Q: What chemical problem does this site on a bacterial MoaD/ThiS family protein pose for a nanobody?

A: A strand, a loop and a helix meet here, mixing leucine and proline with glutamate, glutamine and arginine. A binder has to cover greasy surface while accommodating the polar groups beside it. Every structure and binding effect discussed here is computed, not measured.

Q: The target sequence is: MNVKIKLFQDYKQYHDTPEYELELPAGTTAGEIVRQLGIKGPELAYLILILKGKRVYEEYVLQDGDELVFAAPIGGG

The starting nanobody is: QVQLQESGGGLVQPGGSLRLSCAASGTIADIDVLGWYRQAPGKERELVASIFKNGNTLYAESVEGRFTISRDNVKNTLYLQMNSLKPEDTAMYYCRDQDRKSWGQGTQVTVSS

A model of the two together, with the target as the first chain:
């Protein structure tokens, strides 16, 4: 299956481009992508995963055509 | 342009094991994502295992715990160790660089009692 990954803010450090497509095995969860990218420490603690404008969690099973957004809470600035 | 050639398929009984090989014509160390795909008769091709440049792996739920993808960057070879094979694993197996559109001829795996 194919998904689009979008990395915002400090999450851009985990890939050469902030947006890219990835072909994944069926049954891959959002949490497996977090682990594949190696996100740790404060970035992991603040991480919000967003799909279709709603927050999803690591157990979410990705579907073909999904767009998974990695972001942190907006600090008032 | 790196060419990939699959080998190691065969006929095996349920519960058996096979190791597939994917020989590259050039360097694979810099390829971002390498994968093993399979296509059973009457079905679309599916990605069953991926290995990333950083060494991390992902597996389809149907094969997790039974299949292991690995690569040897010195020999420029990708492997798929397949254990506890089931009849539903019967398919043509292909290795592929995800950045490329082309497919090889594949190697047939048949699991039958």
């Amino acid at each position: 299956m194919n998904v689009k990954i979008k990395l915002f803010q400090d999450y851009k450090q985990y890939h050469d481009t902030p947006e890219y497509e990835l072909e994944l095995p069926a049954g891959t969860t959002a949490g497996e992508i977090v682990r594949q990218l190696g996100i740790k420490g404060p970035e992991l603690a603040y991480l919000i995963l967003i799909l279709k404008g709603k927050r999803v969690y690591e157990e979410y099973v990705l579907q073909d055509g999904d767009e998974l957004v990695f972001a942190a809470p907006i600090g008032g600035g | 342009q790196v060419q990939l050639q699959e080998s190691g398929g065969g006929l095996v009984q349920p519960g058996g094991s096979l190791r597939l090989s994917c020989a590259a014509s050039g360097t694979i160390a810099d390829i971002d994502v390498l994968g093993w795909y399979r296509q059973a008769p009457g079905k679309e091709r599916e990605l069953v295992a991926s290995i990333f440049k950083n060494g991390n792996t992902l597996y389809a739920e149907s094969v997790e715990g039974r299949f292991t993808i690995s690569r040897d960057n010195v020999k420029n070879t990708l492997y798929l160790q397949m254990n506890s094979l089931k009849p539903e694993d019967t398919a043509m197996y292909y290795c592929r660089d995800q950045d490329r559109k082309s497919w090889g001829q594949g190697t047939q795996v048949t699991v039958s009692s």

With each chain numbered sequentially, not by an antibody scheme, how do they meet?

A: The binder's CDR2 loop lies against the target's Leu22, Pro25, Glu32 and Gln36. The target's Glu23 forms a hydrogen bond with framework Tyr37 and a salt bridge with Arg96 of CDR3, while its backbone bonds to the binder's Gln98. Framework Leu47 covers target residues Glu23 to Pro25.

Q: In the opening round, what happens to affinity with arginine in place of the binder's Asn56 and phenylalanine in place of Tyr59?

A: Predicted affinity holds steady, so neither swap is kept. In CDR2, Asn56 hydrogen-bonds to the backbone of the target's Gln36; arginine bonds to that of Arg35 instead and rests against both residues. Position 59 only grazes the target's Pro25 either way. Elsewhere, the binder's Glu61 loses its backbone bond to target Ala26, and Glu64 no longer sits near the like-charged target Glu32. Gains and losses may cancel.

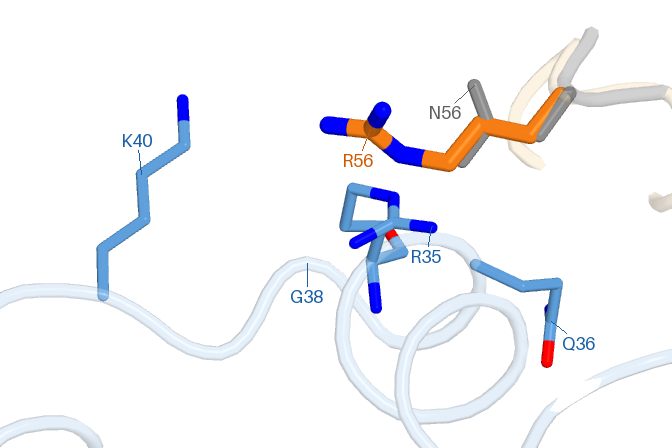
Arginine in place of Asn56 near target Arg35 and Gln36, with the old side chain gray, the new one orange and target residues blue. Only one of the repeated predictions is pictured each time, with dashes for its possible hydrogen bonds; only those that persist from model to model count as bonds in the text.

Q: Does valine in place of Leu58 make the binder stickier?

A: No, it is predicted to be less sticky, and leucine stays. This CDR2 leucine spans the target's Pro25 and Glu32. Valine touches Pro25 and Thr28 but not Glu32, suggesting it is too short to bridge loop and helix.

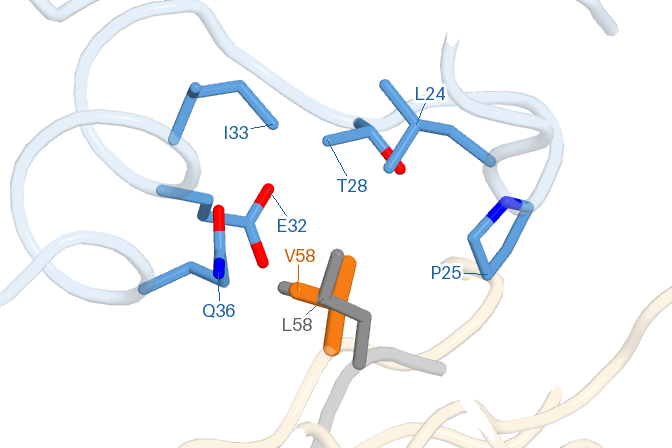
Valine in place of Leu58, with target Pro25, Thr28 and Glu32.

Q: Which way does affinity move with glutamate in place of Phe52 and isoleucine in place of Leu58?

A: Sharply downward in the prediction, with no reliable docking, so both are dropped. The CDR2 ring of Phe52 lies against the target's Leu22 and Gln36. A charge would plausibly suit that leucine poorly, but this round cannot separate the swaps.

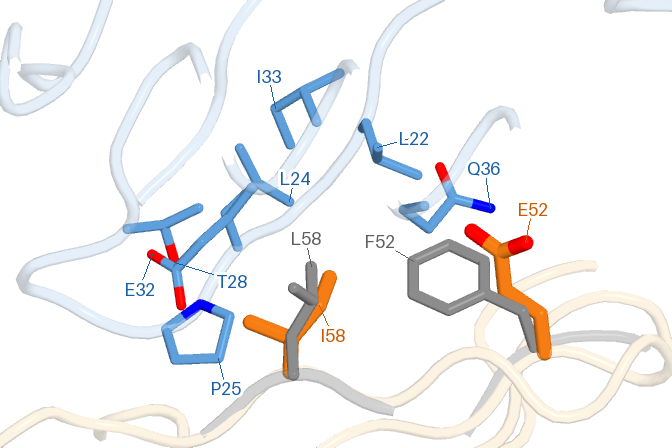
Glutamate at 52 and isoleucine at 58, overlaid on the earlier pose near target Leu22, Pro25 and Gln36.

Q: What happens with isoleucine in place of Asn56?

A: Predicted affinity rises, making this the best design so far. Isoleucine gives up the hydrogen bond to the target's Gln36 backbone but still leans on that residue. Covering it with a nonpolar side chain seems worth more than the bond, perhaps because an exposed hydrogen bond competes with water.

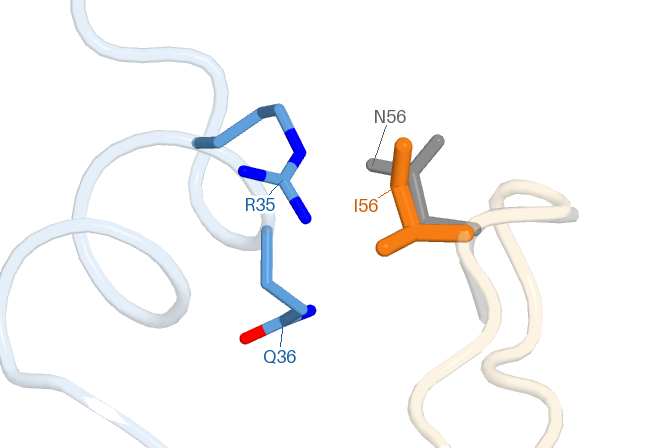
Isoleucine in place of Asn56, beside target Arg35 and Gln36.

Q: Do threonine in place of Ile56 and histidine in place of Arg96 make it stickier?

A: No, far less sticky by prediction, and Ile56 and Arg96 remain. The model cannot place this variant with confidence. Threonine offers the target's Gln36 less nonpolar surface, and histidine, shorter and mostly neutral, is a poor substitute in the salt bridge to Glu23. Either could be responsible.

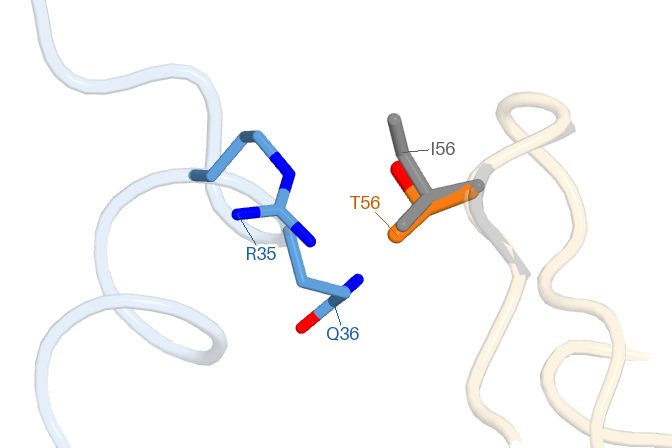
Threonine in place of Ile56, overlaid on the earlier pose by target Arg35 and Gln36.

Q: Where does affinity go with serine in place of Phe52 and arginine in place of Gln98?

A: Steeply downward, as computed, so neither is retained. No trustworthy complex emerges. Serine removes the ring that covers the target's Leu22 and Gln36, while arginine replaces a glutamine that lies along Glu23 and bonds to its backbone. Their separate costs are hidden.

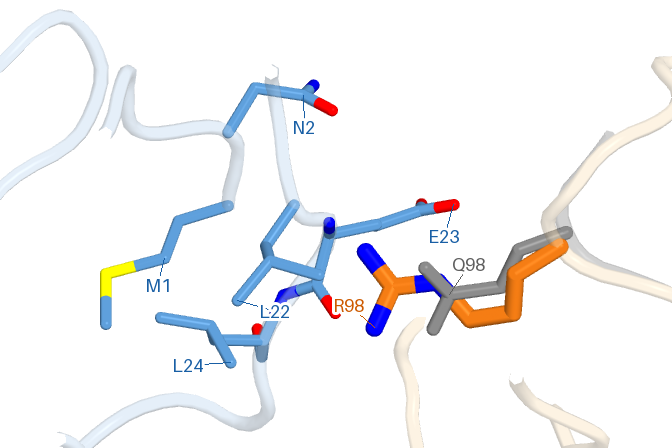
Arginine in place of Gln98, superposed on the earlier pose near target Leu22, Glu23 and Leu24.

Q: What happens with phenylalanine in place of Ser50 and asparagine in place of Gln98?

A: Predicted affinity falls heavily, the docking becomes uncertain, and both are discarded. Ser50, in CDR2, only skims the target's Glu23 and Pro25, yet there may be no room for a ring. Asparagine keeps the amide but, one carbon shorter, may miss the Glu23 backbone.

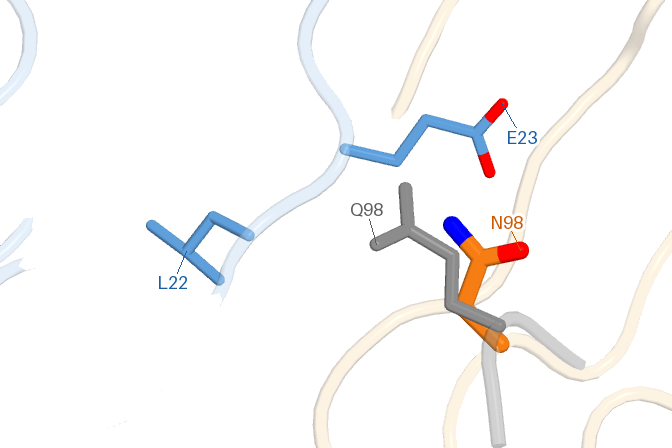
Asparagine in place of Gln98, set onto the earlier pose beside target Leu22 and Glu23.

Q: Is the binder stickier with leucine in place of Phe52 and phenylalanine in place of Ile56?

A: No, it is expected to be much less sticky, with no dependable pose, and the pair is set aside. Both original residues touch the target's Gln36. Both replacements are nonpolar too, so shape may matter here, though the round does not show at which position.

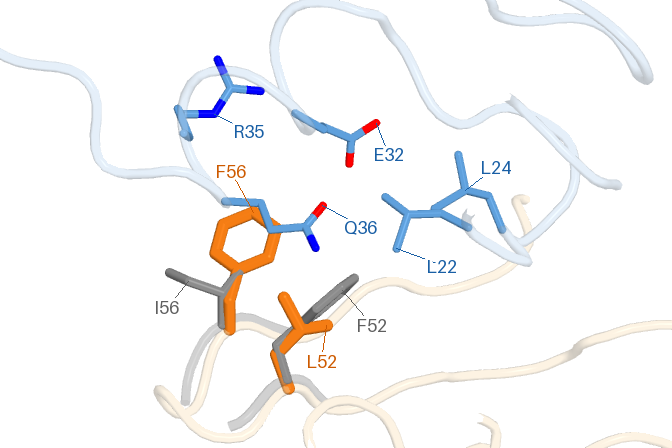
Leucine at 52 and phenylalanine at 56, with target Leu22, Arg35 and Gln36.

Q: Which way does affinity move with phenylalanine in place of Leu58 and alanine in place of Tyr59?

A: Far downward in the model, so neither carries forward. The ring keeps leucine's contacts with the target's Pro25 and Glu32 and adds Leu24, Thr28, Ile33 and Gln36. Alanine still brushes Pro25, but not Ala26 as tyrosine does in the best design so far. The contacts do not explain the drop; touching more is no guarantee of fitting better.

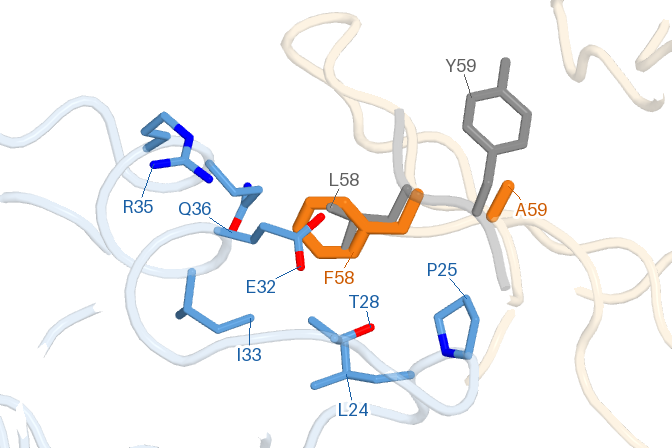
Phenylalanine at 58 and alanine at 59, near target Leu24, Pro25, Glu32 and Ile33.

Q: What happens with phenylalanine in place of Ile56 and leucine in place of Tyr59?

A: Predicted affinity rises, and both swaps enter the best design so far. Phe56 extends the contact from the target's Gln36 to Arg35, whose long side chain can suit an aromatic face. Leu59 just brushes Pro25, and the binder's Leu58 gains contact with target Thr28. The credit cannot be divided, but since Phe56 is tolerated here, leucine at 52 becomes the likelier cause of that earlier pair's loss.

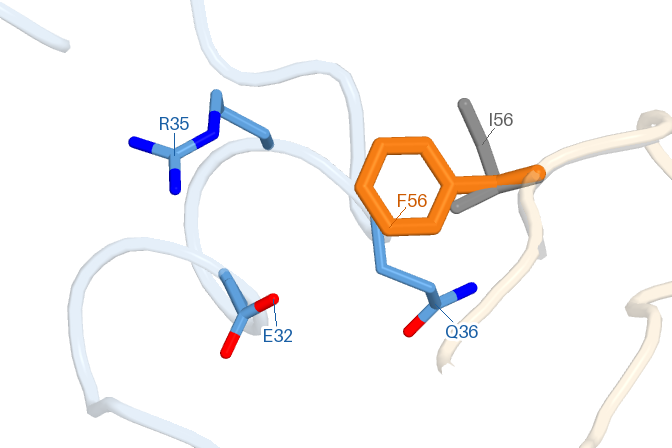
Phenylalanine in place of Ile56, with target Glu32, Arg35 and Gln36.

Q: Do isoleucine in place of Leu58 and threonine in place of Arg100 make it stickier?

A: Yes, stickier by prediction, and this becomes the best design so far. Isoleucine meets the same target residues as leucine: Pro25, Thr28 and Glu32. Position 100, in CDR3, makes no lasting contact before or after. The contacts leave the gain unexplained, and either swap could supply it.

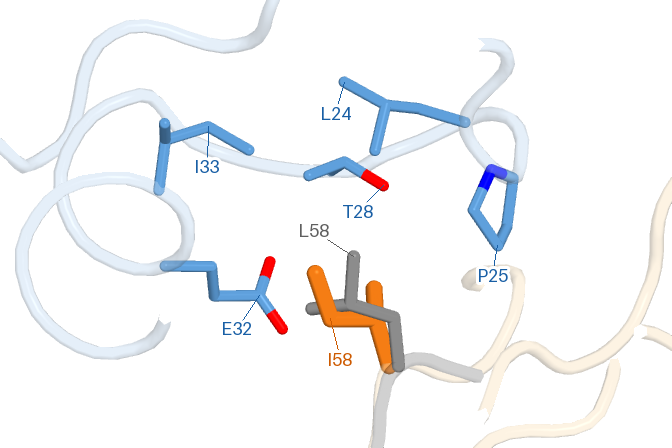
Isoleucine in place of Leu58, beside target Pro25, Thr28 and Glu32.

Q: Where does affinity go with arginine in place of Gln98 on its own?

A: Sharply downward in the prediction, with no convincing pose, so glutamine stays. A positive charge near the target's Glu23 sounds attractive, but glutamine's hydrogen bond is to the backbone. That probably demands a reach and geometry that arginine lacks.

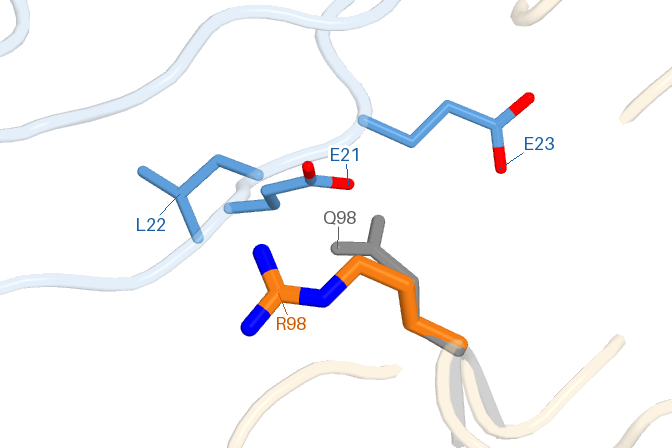
Arginine in place of Gln98, overlaid on the earlier pose by target Glu21, Leu22 and Glu23.

Q: What happens with isoleucine in place of Ser50 and valine in place of Ile58?

A: Predicted affinity falls, and neither is kept. Ile50 settles against the target's Pro25, the binder's Phe56 picks up Glu32, and Arg96 regains a salt bridge to Glu23 that had lapsed. But valine again loses contact with Glu32. That echoes its result alone, though Ile50 may also contribute.

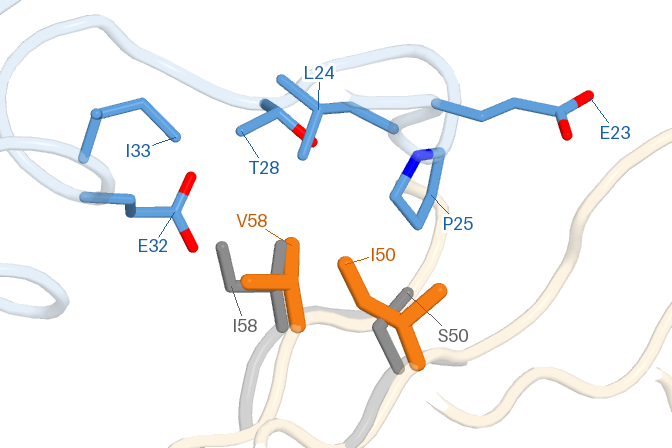
Isoleucine at 50 and valine at 58, with target Glu23, Pro25, Thr28 and Glu32.

Q: Does arginine in place of Ile58 make the binder stickier?

A: No, it is modelled as far less sticky, with no secure placement, and isoleucine remains. Arginine could in principle pair with the target's Glu32, but the space between Pro25, Thr28 and Glu32 appears to want a compact nonpolar group.

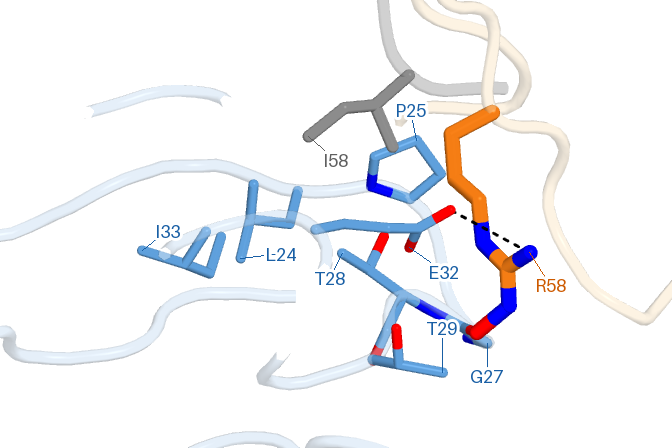
Arginine in place of Ile58, near target Pro25, Thr28 and Glu32.

Q: Which way does affinity move with only serine in place of Phe52?

A: Steeply downward, as computed, and the ring stays. The model finds no reliable complex, and this time the one swap is responsible. Serine is presumably too small and polar to cover the target's Leu22 and Gln36.

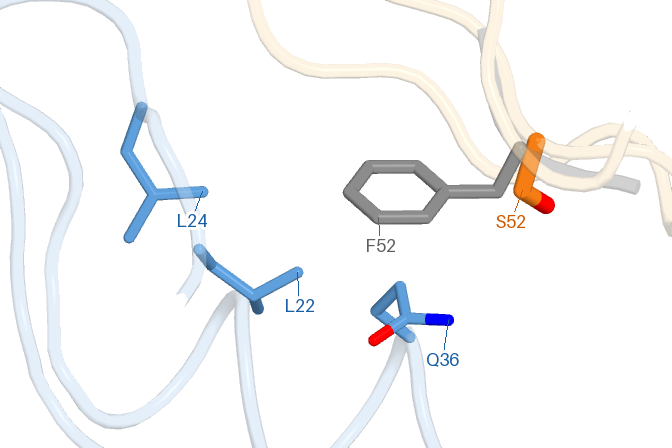
Serine in place of Phe52, superposed on the earlier pose by target Leu22, Leu24 and Gln36.

Q: What happens with alanine in place of Ser50 and isoleucine in place of Phe52?

A: Predicted affinity falls a long way, the pose is uncertain, and both are dropped. Alanine removes only a hydroxyl from a residue at the fringe of the target's Glu23 and Pro25. Losing the flat ring against Leu22 and Gln36 is the likelier cause, though it is not isolated.

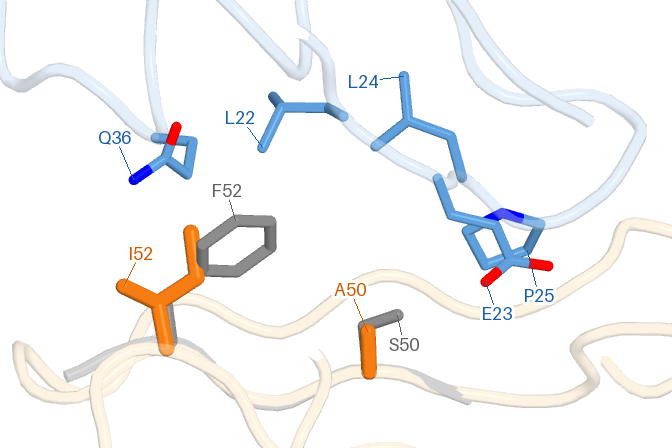
Alanine at 50 and isoleucine at 52, set onto the earlier pose near target Leu22, Pro25 and Gln36.

Q: Is it stickier with methionine in place of Gln98?

A: No, much less sticky by prediction, with no credible docking, so Gln98 is retained. Methionine is similar in size but has no amide, which suggests that lying along the target's Glu23 is not enough without the bond to its backbone.

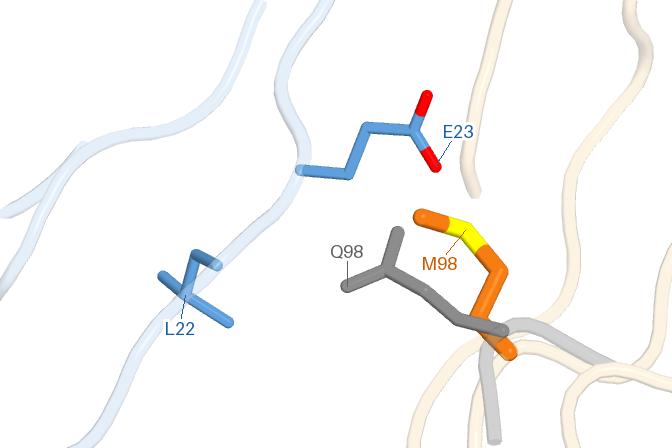
Methionine in place of Gln98, overlaid on the earlier pose beside target Leu22 and Glu23.

Q: Where does affinity go with glutamine in place of Asn54 and tryptophan in place of Ile58?

A: Far downward in the model, which cannot settle on a complex, so neither is adopted. Asn54, in CDR2, hydrogen-bonds to the target's Gln36 backbone, and a longer amide may overshoot. Tryptophan may crowd Pro25, Thr28 and Glu32. Either could account for the loss.

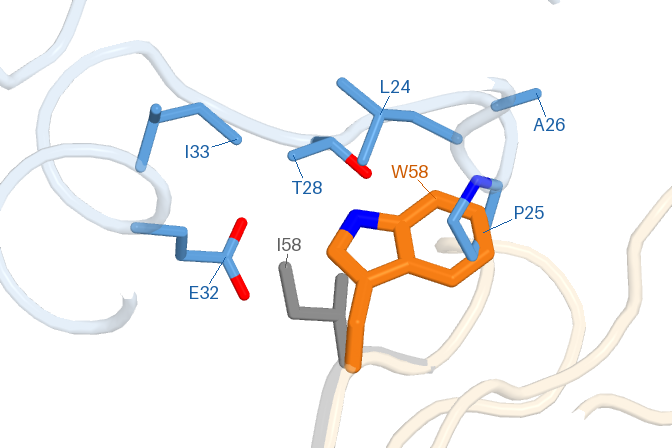
Tryptophan in place of Ile58, superposed on the earlier pose near target Pro25, Thr28 and Glu32.

Q: Which design comes out best overall?

A: The one carrying Phe56, Ile58, Leu59 and Thr100. It is predicted to bind far better than the start, with a confidently modelled interface.

Its sequence is: QVQLQESGGGLVQPGGSLRLSCAASGTIADIDVLGWYRQAPGKERELVASIFKNGFTILAESVEGRFTISRDNVKNTLYLQMNSLKPEDTAMYYCRDQDTKSWGQGTQVTVSS

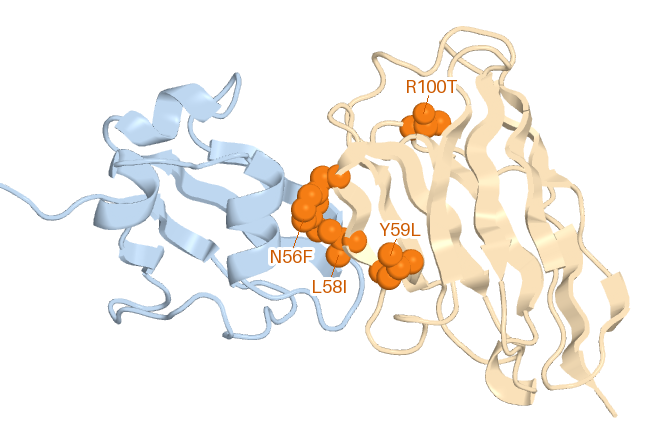
The whole final complex, with the target pale blue, the binder pale orange and side chains that differ from the start as orange spheres.

Q: What does this target want from a binder?

A: The predictions favor shaped nonpolar surface in CDR2, flanked by hydrogen bonds to the target's backbone. They favor phenylalanine at binder position 52 against Leu22 and Gln36, and a sizeable nonpolar residue at 56 over Gln36, with phenylalanine also reaching Arg35. Position 58 suits isoleucine or leucine against Pro25, Thr28 and Glu32.

The binder's Gln98 should keep its bond to the target's Glu23 backbone. Asn54 and Glu61 bond to the backbones of target Gln36 and Ala26, while framework Tyr37 and Leu47 hold the target's strand, although none of these is tested alone.

The predictions argue against replacing Phe52 or Gln98, shortening position 58, or introducing arginine just because a target glutamate is near. Rings at 58 also look unfavorable, though they appear only alongside other swaps.